# Antibody swaps against CowN

The target is the N(2)-fixation sustaining protein CowN from Campylobacterales.

Target sequence: MSSIFINKGVEMMESEKSGGMDRYVTFERIDCFKNAHEVVSNALRVLEANPEMKNPFWEKFCSKIPDSFYSYTPQEDLLYLVCANVFYLEELFDEAEDEEGQAIMSRCEFECC

Starting Fv, with heavy (HC) and light (LC) chains each numbered sequentially: VH: QVQLVQSGAEVRKPGASVKVSCKASGDTSSKSFISWVRQAPGQGLEWMGSISSDSGRIAYAQKFQGRVTITADESTSTAYMELSSLRSEDTAIYYCARLKYSLRAYDSWGKGTLVTVSS VL: DIQMTQSPSTLSASIGDRVTITCRASEGIFKRLAWYQQKPGKAPKLLIYKASKLNSGAPSRFSGSGSGTDFTLTISSLQPDDFATYYCQQSLSLSYTFGGGTKLEIK

Folding the sequences together gives this model.
Amino acid sequence: MSSIFINKGVEMMESEKSGGMDRYVTFERIDCFKNAHEVVSNALRVLEANPEMKNPFWEKFCSKIPDSFYSYTPQEDLLYLVCANVFYLEELFDEAEDEEGQAIMSRCEFECC
Amino acid sequence: QVQLVQSGAEVRKPGASVKVSCKASGDTSSKSFISWVRQAPGQGLEWMGSISSDSGRIAYAQKFQGRVTITADESTSTAYMELSSLRSEDTAIYYCARLKYSLRAYDSWGKGTLVTVSS
Amino acid sequence: DIQMTQSPSTLSASIGDRVTITCRASEGIFKRLAWYQQKPGKAPKLLIYKASKLNSGAPSRFSGSGSGTDFTLTISSLQPDDFATYYCQQSLSLSYTFGGGTKLEIK
């Protein structure tokens, strides 16, 4: 997938600085581990709240959750798990009608995958 | 619901720049992009670029890279789009719209700002 | 970029008709498609998101279907308020490509 999403405002993350505005001049860097962690956290919450949605696919998914998730130690493996399962994760949140999960999954996909 | 209020119509000569504003009000807590989409007379909709309402990250369409600058002021909930080196073919209505992450769609649009570029 | 092809470009229909408008993506986009209605001099308005989900406030006579590359917007019984231009938009790719539009006219 070709990346057309440009993560920069201008030279130095700023582009808009008038007055040294922190929000315009110094954007918070995108933390893709944090985004992926939030996706997986919400998926687990949905599965716990809706046991009838558990199936062999979700059992396998949970078995693949890397140690980096549990220790909150940034590694690329967690993001790879999320990006490989975007469609399934989106369907999970849509079926549960979980707006928070829907929003977090879409944001992670748009910004990190 | 979010409401998007845009600045008024503009007339410019070729070579000039124009800056359009889009003020958001109402339920702005949802994660989203504010996007700029233009529509030339009798033509379809063309995405120009977006800015994230919470992180401030910016994306531009390649066609407009180098001519368009999108900024935002969180304290006033206002996004801006500036288009430089204007040509007559830039005559269009310029919309701001919110792409709501949970819907993956533009659920709210400004009324549009007509920009006319003529000699 | 993902190309979105709408057909027909213009459609004439009478009040009460069932109307179908199609949209084809140049590659699979799952169900990541939205439909918008635009009346002359007005901004577009969201009707359908994620291929088939009716937006809050949109009339229930509108429905969407499809997945992959082929998508359909259907109006079950055309009303006077429905004469407008309709656009599809893919929401898979960050380029946010729109279809060329379908103008629905009174017959």

All structures, and all gains or losses in binding, are computed rather than measured.

## Trial 1: LC R32F

LC R32, in CDR-L1, forms salt bridges with target E90 and E109. With phenylalanine here, the modelled interface deteriorates sharply. No reliable pose emerges, probably because a neutral ring cannot compensate those carboxylates.

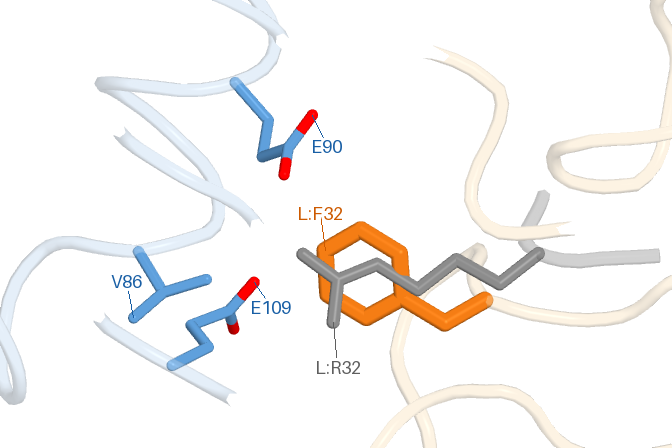
LC R32F near target V86, E90 and E109, with the old side chain gray, the new one orange and target residues blue. Each close-up shows one of several predicted models, with close polar atoms joined by dashes; the description keeps to bonds found in a majority of the models.

## Trial 2: HC R104G

HC R104, in CDR-H3, pairs with target E109 and lies against target F110. Glycine is predicted to be severely damaging, leaving no trustworthy pose. The swap removes both charge and packing surface and may loosen the loop; any of these could contribute.

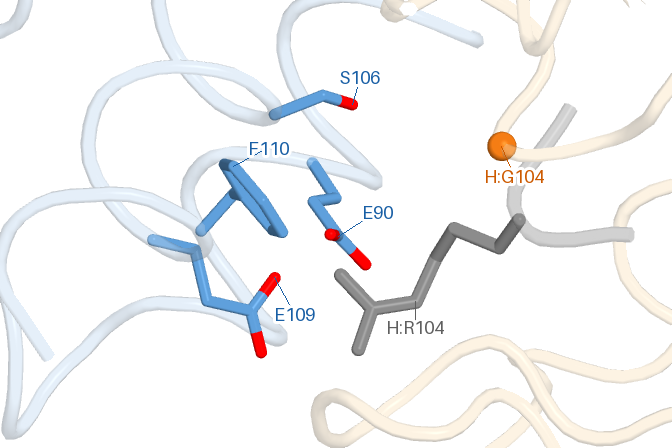
HC R104G with target E90, S106, E109 and F110.

## Trial 3: LC R32A

Alanine now replaces the arginine that bridges target E90 and E109. The variant is predicted to bind far worse, again without a dependable pose. Since small and bulky neutral residues both suffer, the missing charge is the likely cause.

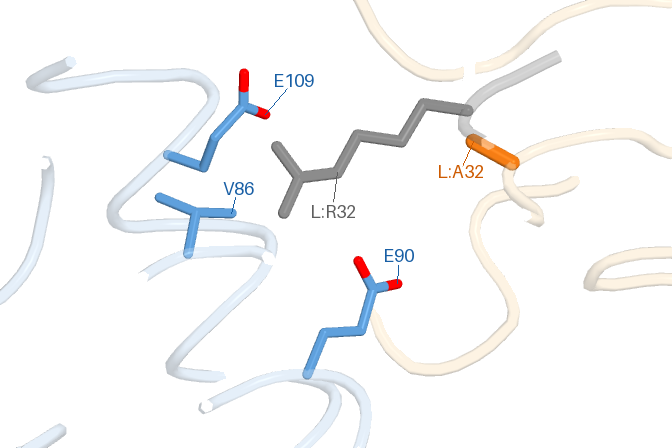
LC R32A with target V86, E90 and E109.

## Trial 4: HC G56M

HC G56, in CDR-H2, only grazes target F27. Methionine is predicted to be tolerated, with no real gain, and is not kept. Its backbone hydrogen-bonds to target T26 in a shifted pose, while LC L94 leaves target F110. The added side chain seems to contribute little.

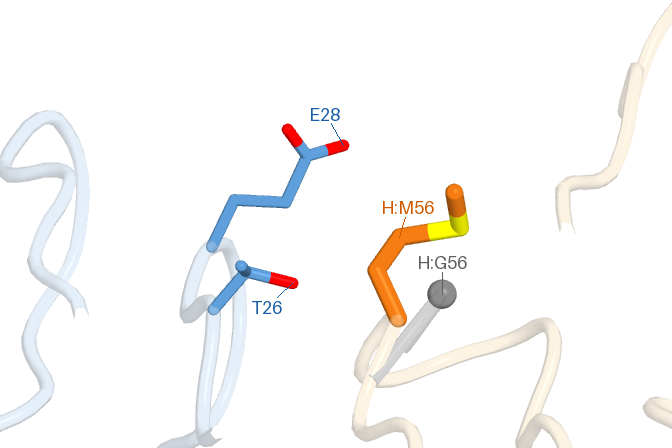
HC G56M with target T26 and E28, the old binder overlaid on the new pose.

## Trial 5: HC S55N

HC S55, also in CDR-H2, rests against target I30. Asparagine comes out level in the prediction, so serine stays. HC N55 pairs backbone to backbone with target E28 and hydrogen-bonds to target E111. However, HC Y101 loses its bond to E111 and HC F33 leaves target F110, so gains and losses may cancel.

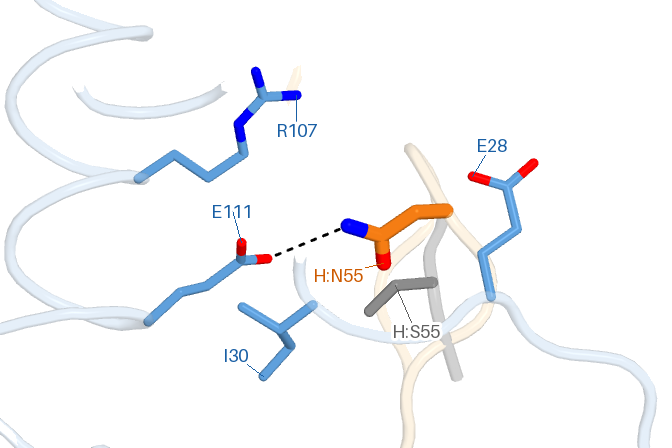
HC S55N with target E28, I30, R107 and E111.

## Trial 6: LC L94Y

LC L94, in CDR-L3, contacts target F110. The modelled interface holds steady with tyrosine, which is not adopted. The ring preserves that contact and the tyrosine hydrogen-bonds to the F110 backbone, but HC L99 loses its own packing there. This looks like an even trade.

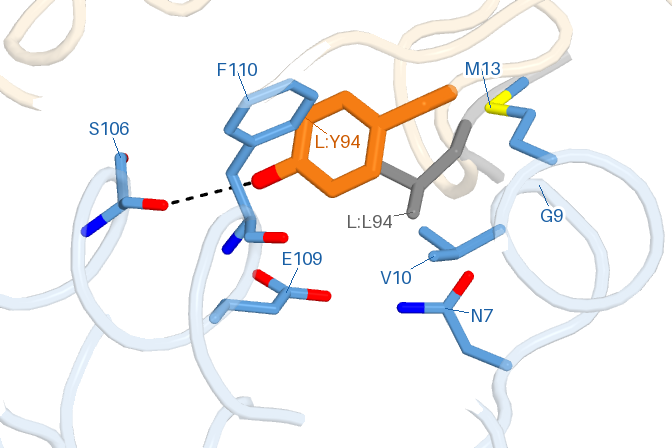
LC L94Y with target N7, V10, S106, E109 and F110, the old binder overlaid on the new pose.

## Trial 7: LC K53R

LC K53, in CDR-L2, has no persistent contact with the target. Arginine outperforms it in silico and enters the working design. LC R53 lies against target D94 and hydrogen-bonds to its backbone, plausibly thanks to the guanidinium's reach and extra donors. The pose also adjusts, pairing the backbones of HC S55 and target F27.

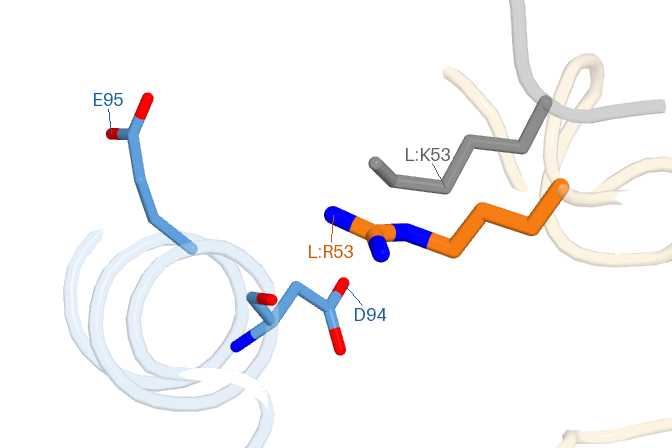
LC K53R with target D94 and E95.

## Trial 8: HC S52Y

In the working design, HC S52 of CDR-H2 hydrogen-bonds to target E111. Tyrosine comes out behind in the prediction and is dropped. It merely brushes target F110 and E111, and HC S55 loses its bonds to target F27 and E111. The ring is probably too large for this close polar contact.

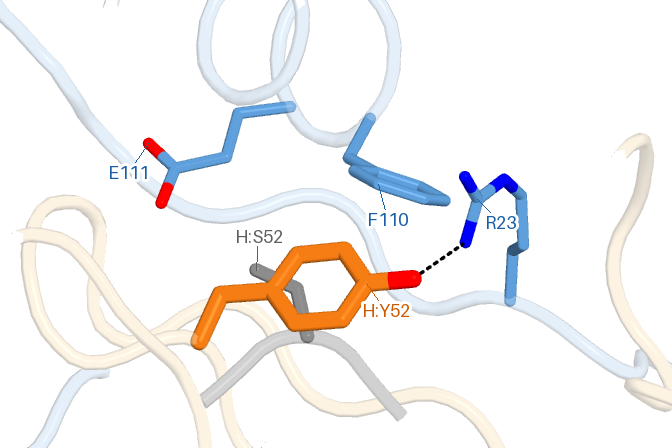
HC S52Y with target R23, F110 and E111.

## Trial 9: HC K31N

HC K31, in CDR-H1, presses against target R107, putting positive charges side by side. Asparagine is predicted to be advantageous and joins LC R53 in the working design. HC N31 settles against target A103. Relief of repulsion is the likely benefit, enough to outweigh a few contacts lost as the pose moves.

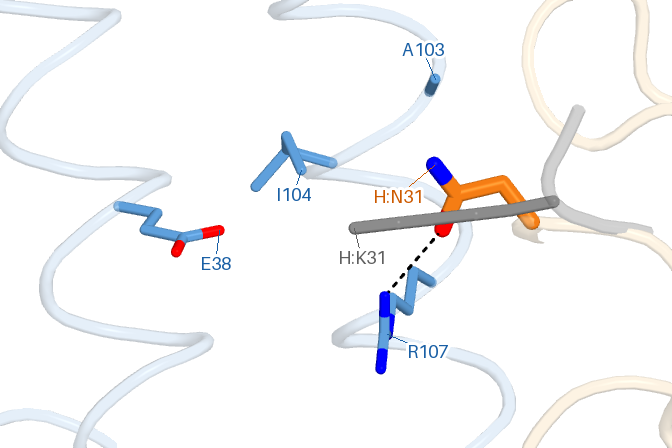
HC K31N with target E38, A103, I104 and R107.

## Trial 10: HC R57K

HC R57, in CDR-H2, lies against target F5 and holds target E111 through both a salt bridge and a hydrogen bond to its backbone. Lysine underperforms in silico, so arginine remains. Only the F5 contact survives, and HC K100 also loses its salt bridge to target E99. Charge alone seems insufficient: engaging E111 this way probably takes the forked guanidinium.

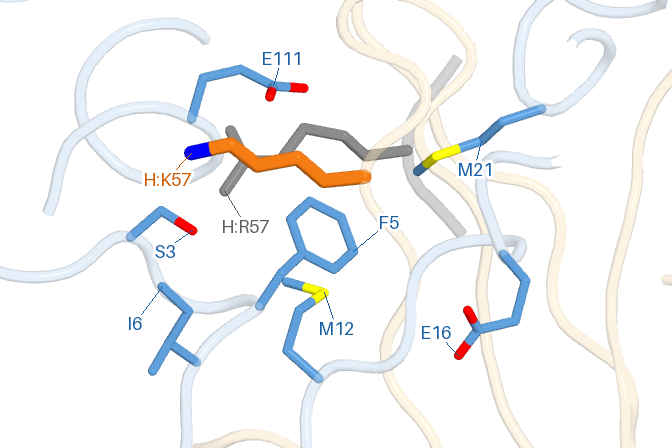
HC R57K with nearby target residues including F5, I6 and E111.

## Trial 11: HC Y101M

HC Y101, in CDR-H3, spans target S106, R107 and F110, hydrogen-bonding to E111 and, through its backbone, to S106. The methionine variant is predicted to bind worse and is set aside. It retains the packing and backbone bond but not the bond to E111. The missing hydroxyl could matter, as could trading a rigid ring for a flexible chain.

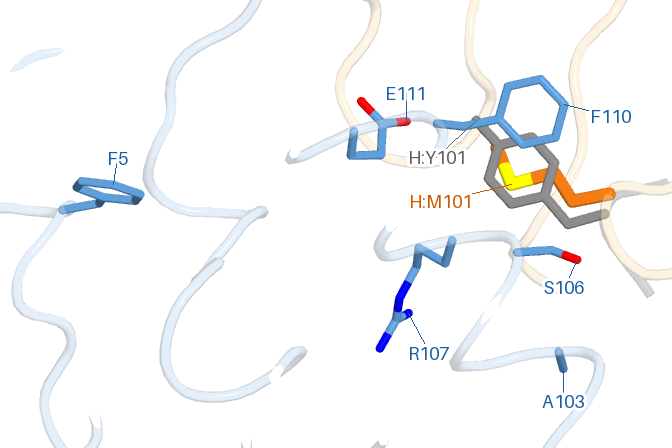
HC Y101M with target F5, A103, S106, R107, F110 and E111.

## Trial 12: HC S102Q

HC S102, in CDR-H3, sits against target Q102 and A103. Glutamine is predicted to be neutral, and the working design is unchanged. The longer side chain touches the same residues, suggesting there is room but little to gain. Peripheral contacts appear, while the bonds from HC K100 to target E99 and HC Y101 to target S106 disappear.

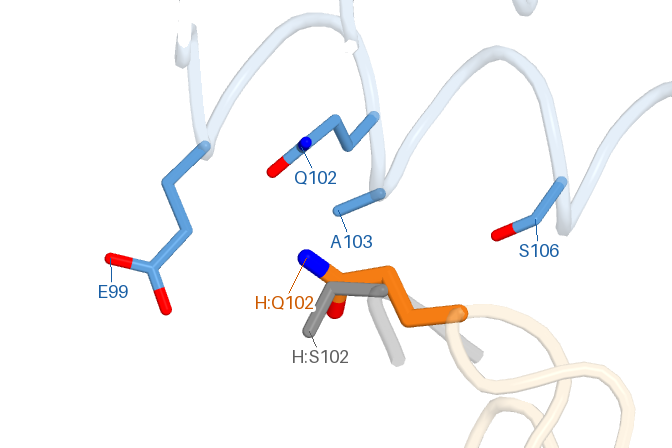
HC S102Q with target E99, Q102, A103 and S106.

## Trial 13: LC R53H

LC R53 contacts target D94 and hydrogen-bonds to its backbone. The modelled interface deteriorates with histidine, so arginine is retained. Like the original lysine, histidine finds no lasting partner, which suggests that arginine's length and hydrogen-bonding geometry matter together.

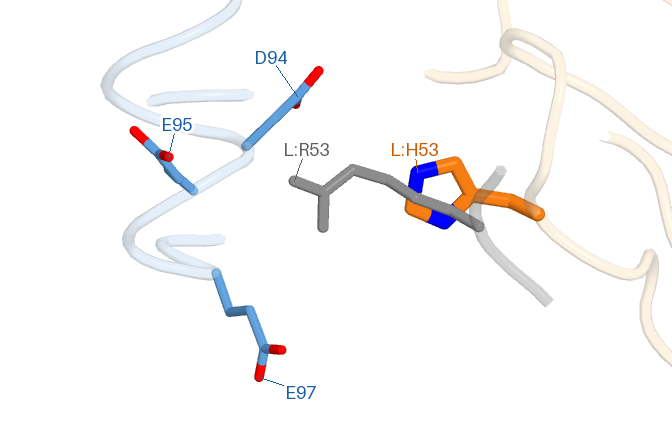
LC R53H with target D94, E95 and E97.

## Trial 14: LC F30R

LC F30, in CDR-L1, leans on target F87. Arginine comes out ahead in the prediction and is carried forward. It leans on the same ring, so the contacts do not explain the gain. A cation–π interaction or attraction to the acidic surroundings is possible.

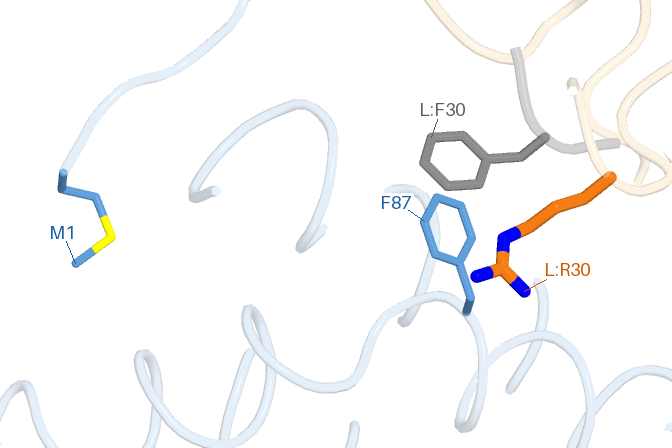
LC F30R with target M1 and F87.

## Trial 15: HC Y101M

This swap is retried with LC R30 present. HC Y101 still covers target S106, R107 and F110 and bonds through its backbone to S106, but no longer bonds to E111. Methionine underperforms in silico and is not kept. The backbone bond persists, while packing on S106 and the salt bridge from HC D54 to target R107 are lost. With no E111 bond at stake, the ring's shape better explains both trials.

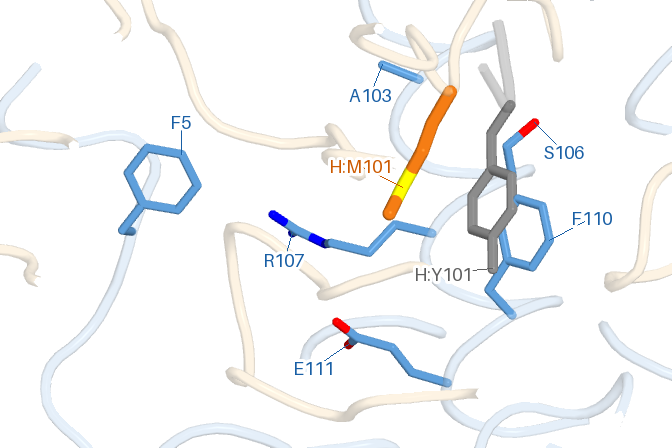
HC Y101M with target F5, A103, S106, R107, F110 and E111.

## The resulting design

The best design combines LC K53R/F30R with HC K31N. It is predicted to bind far better than the starting Fv, with a confidently modelled interface.

Final sequence: VH: QVQLVQSGAEVRKPGASVKVSCKASGDTSSNSFISWVRQAPGQGLEWMGSISSDSGRIAYAQKFQGRVTITADESTSTAYMELSSLRSEDTAIYYCARLKYSLRAYDSWGKGTLVTVSS VL: DIQMTQSPSTLSASIGDRVTITCRASEGIRKRLAWYQQKPGKAPKLLIYKASRLNSGAPSRFSGSGSGTDFTLTISSLQPDDFATYYCQQSLSLSYTFGGGTKLEIK

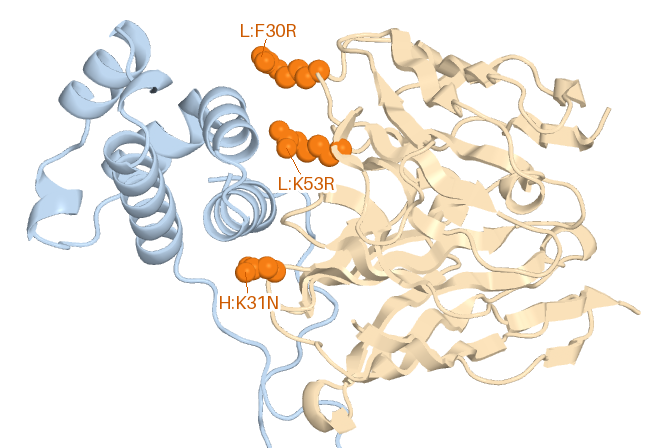
The final complex, target pale blue and binder pale orange, with changed side chains as orange spheres.

## What CowN wants from a binder

The predictions favor positive charge facing the acidic helical surface. LC R32, at target E90 and E109, and HC R104, at E109 and F110, matter most among the positions tested. Arginine is also preferred to lysine at HC 57, facing target E111, and at LC 53, facing target D94, and to phenylalanine at LC 30, against target F87.

Near target R107, the models instead favor a neutral residue at HC 31 and tyrosine's ring at HC 101, while HC 52 suits a small hydrogen-bond donor for target E111. The swaps tried at HC 55, 56 and 102 and LC 94 make little difference.

The predictions argue against stripping the anchoring arginines, placing lysine at HC 31 beside target R107, or adding bulk at HC 52.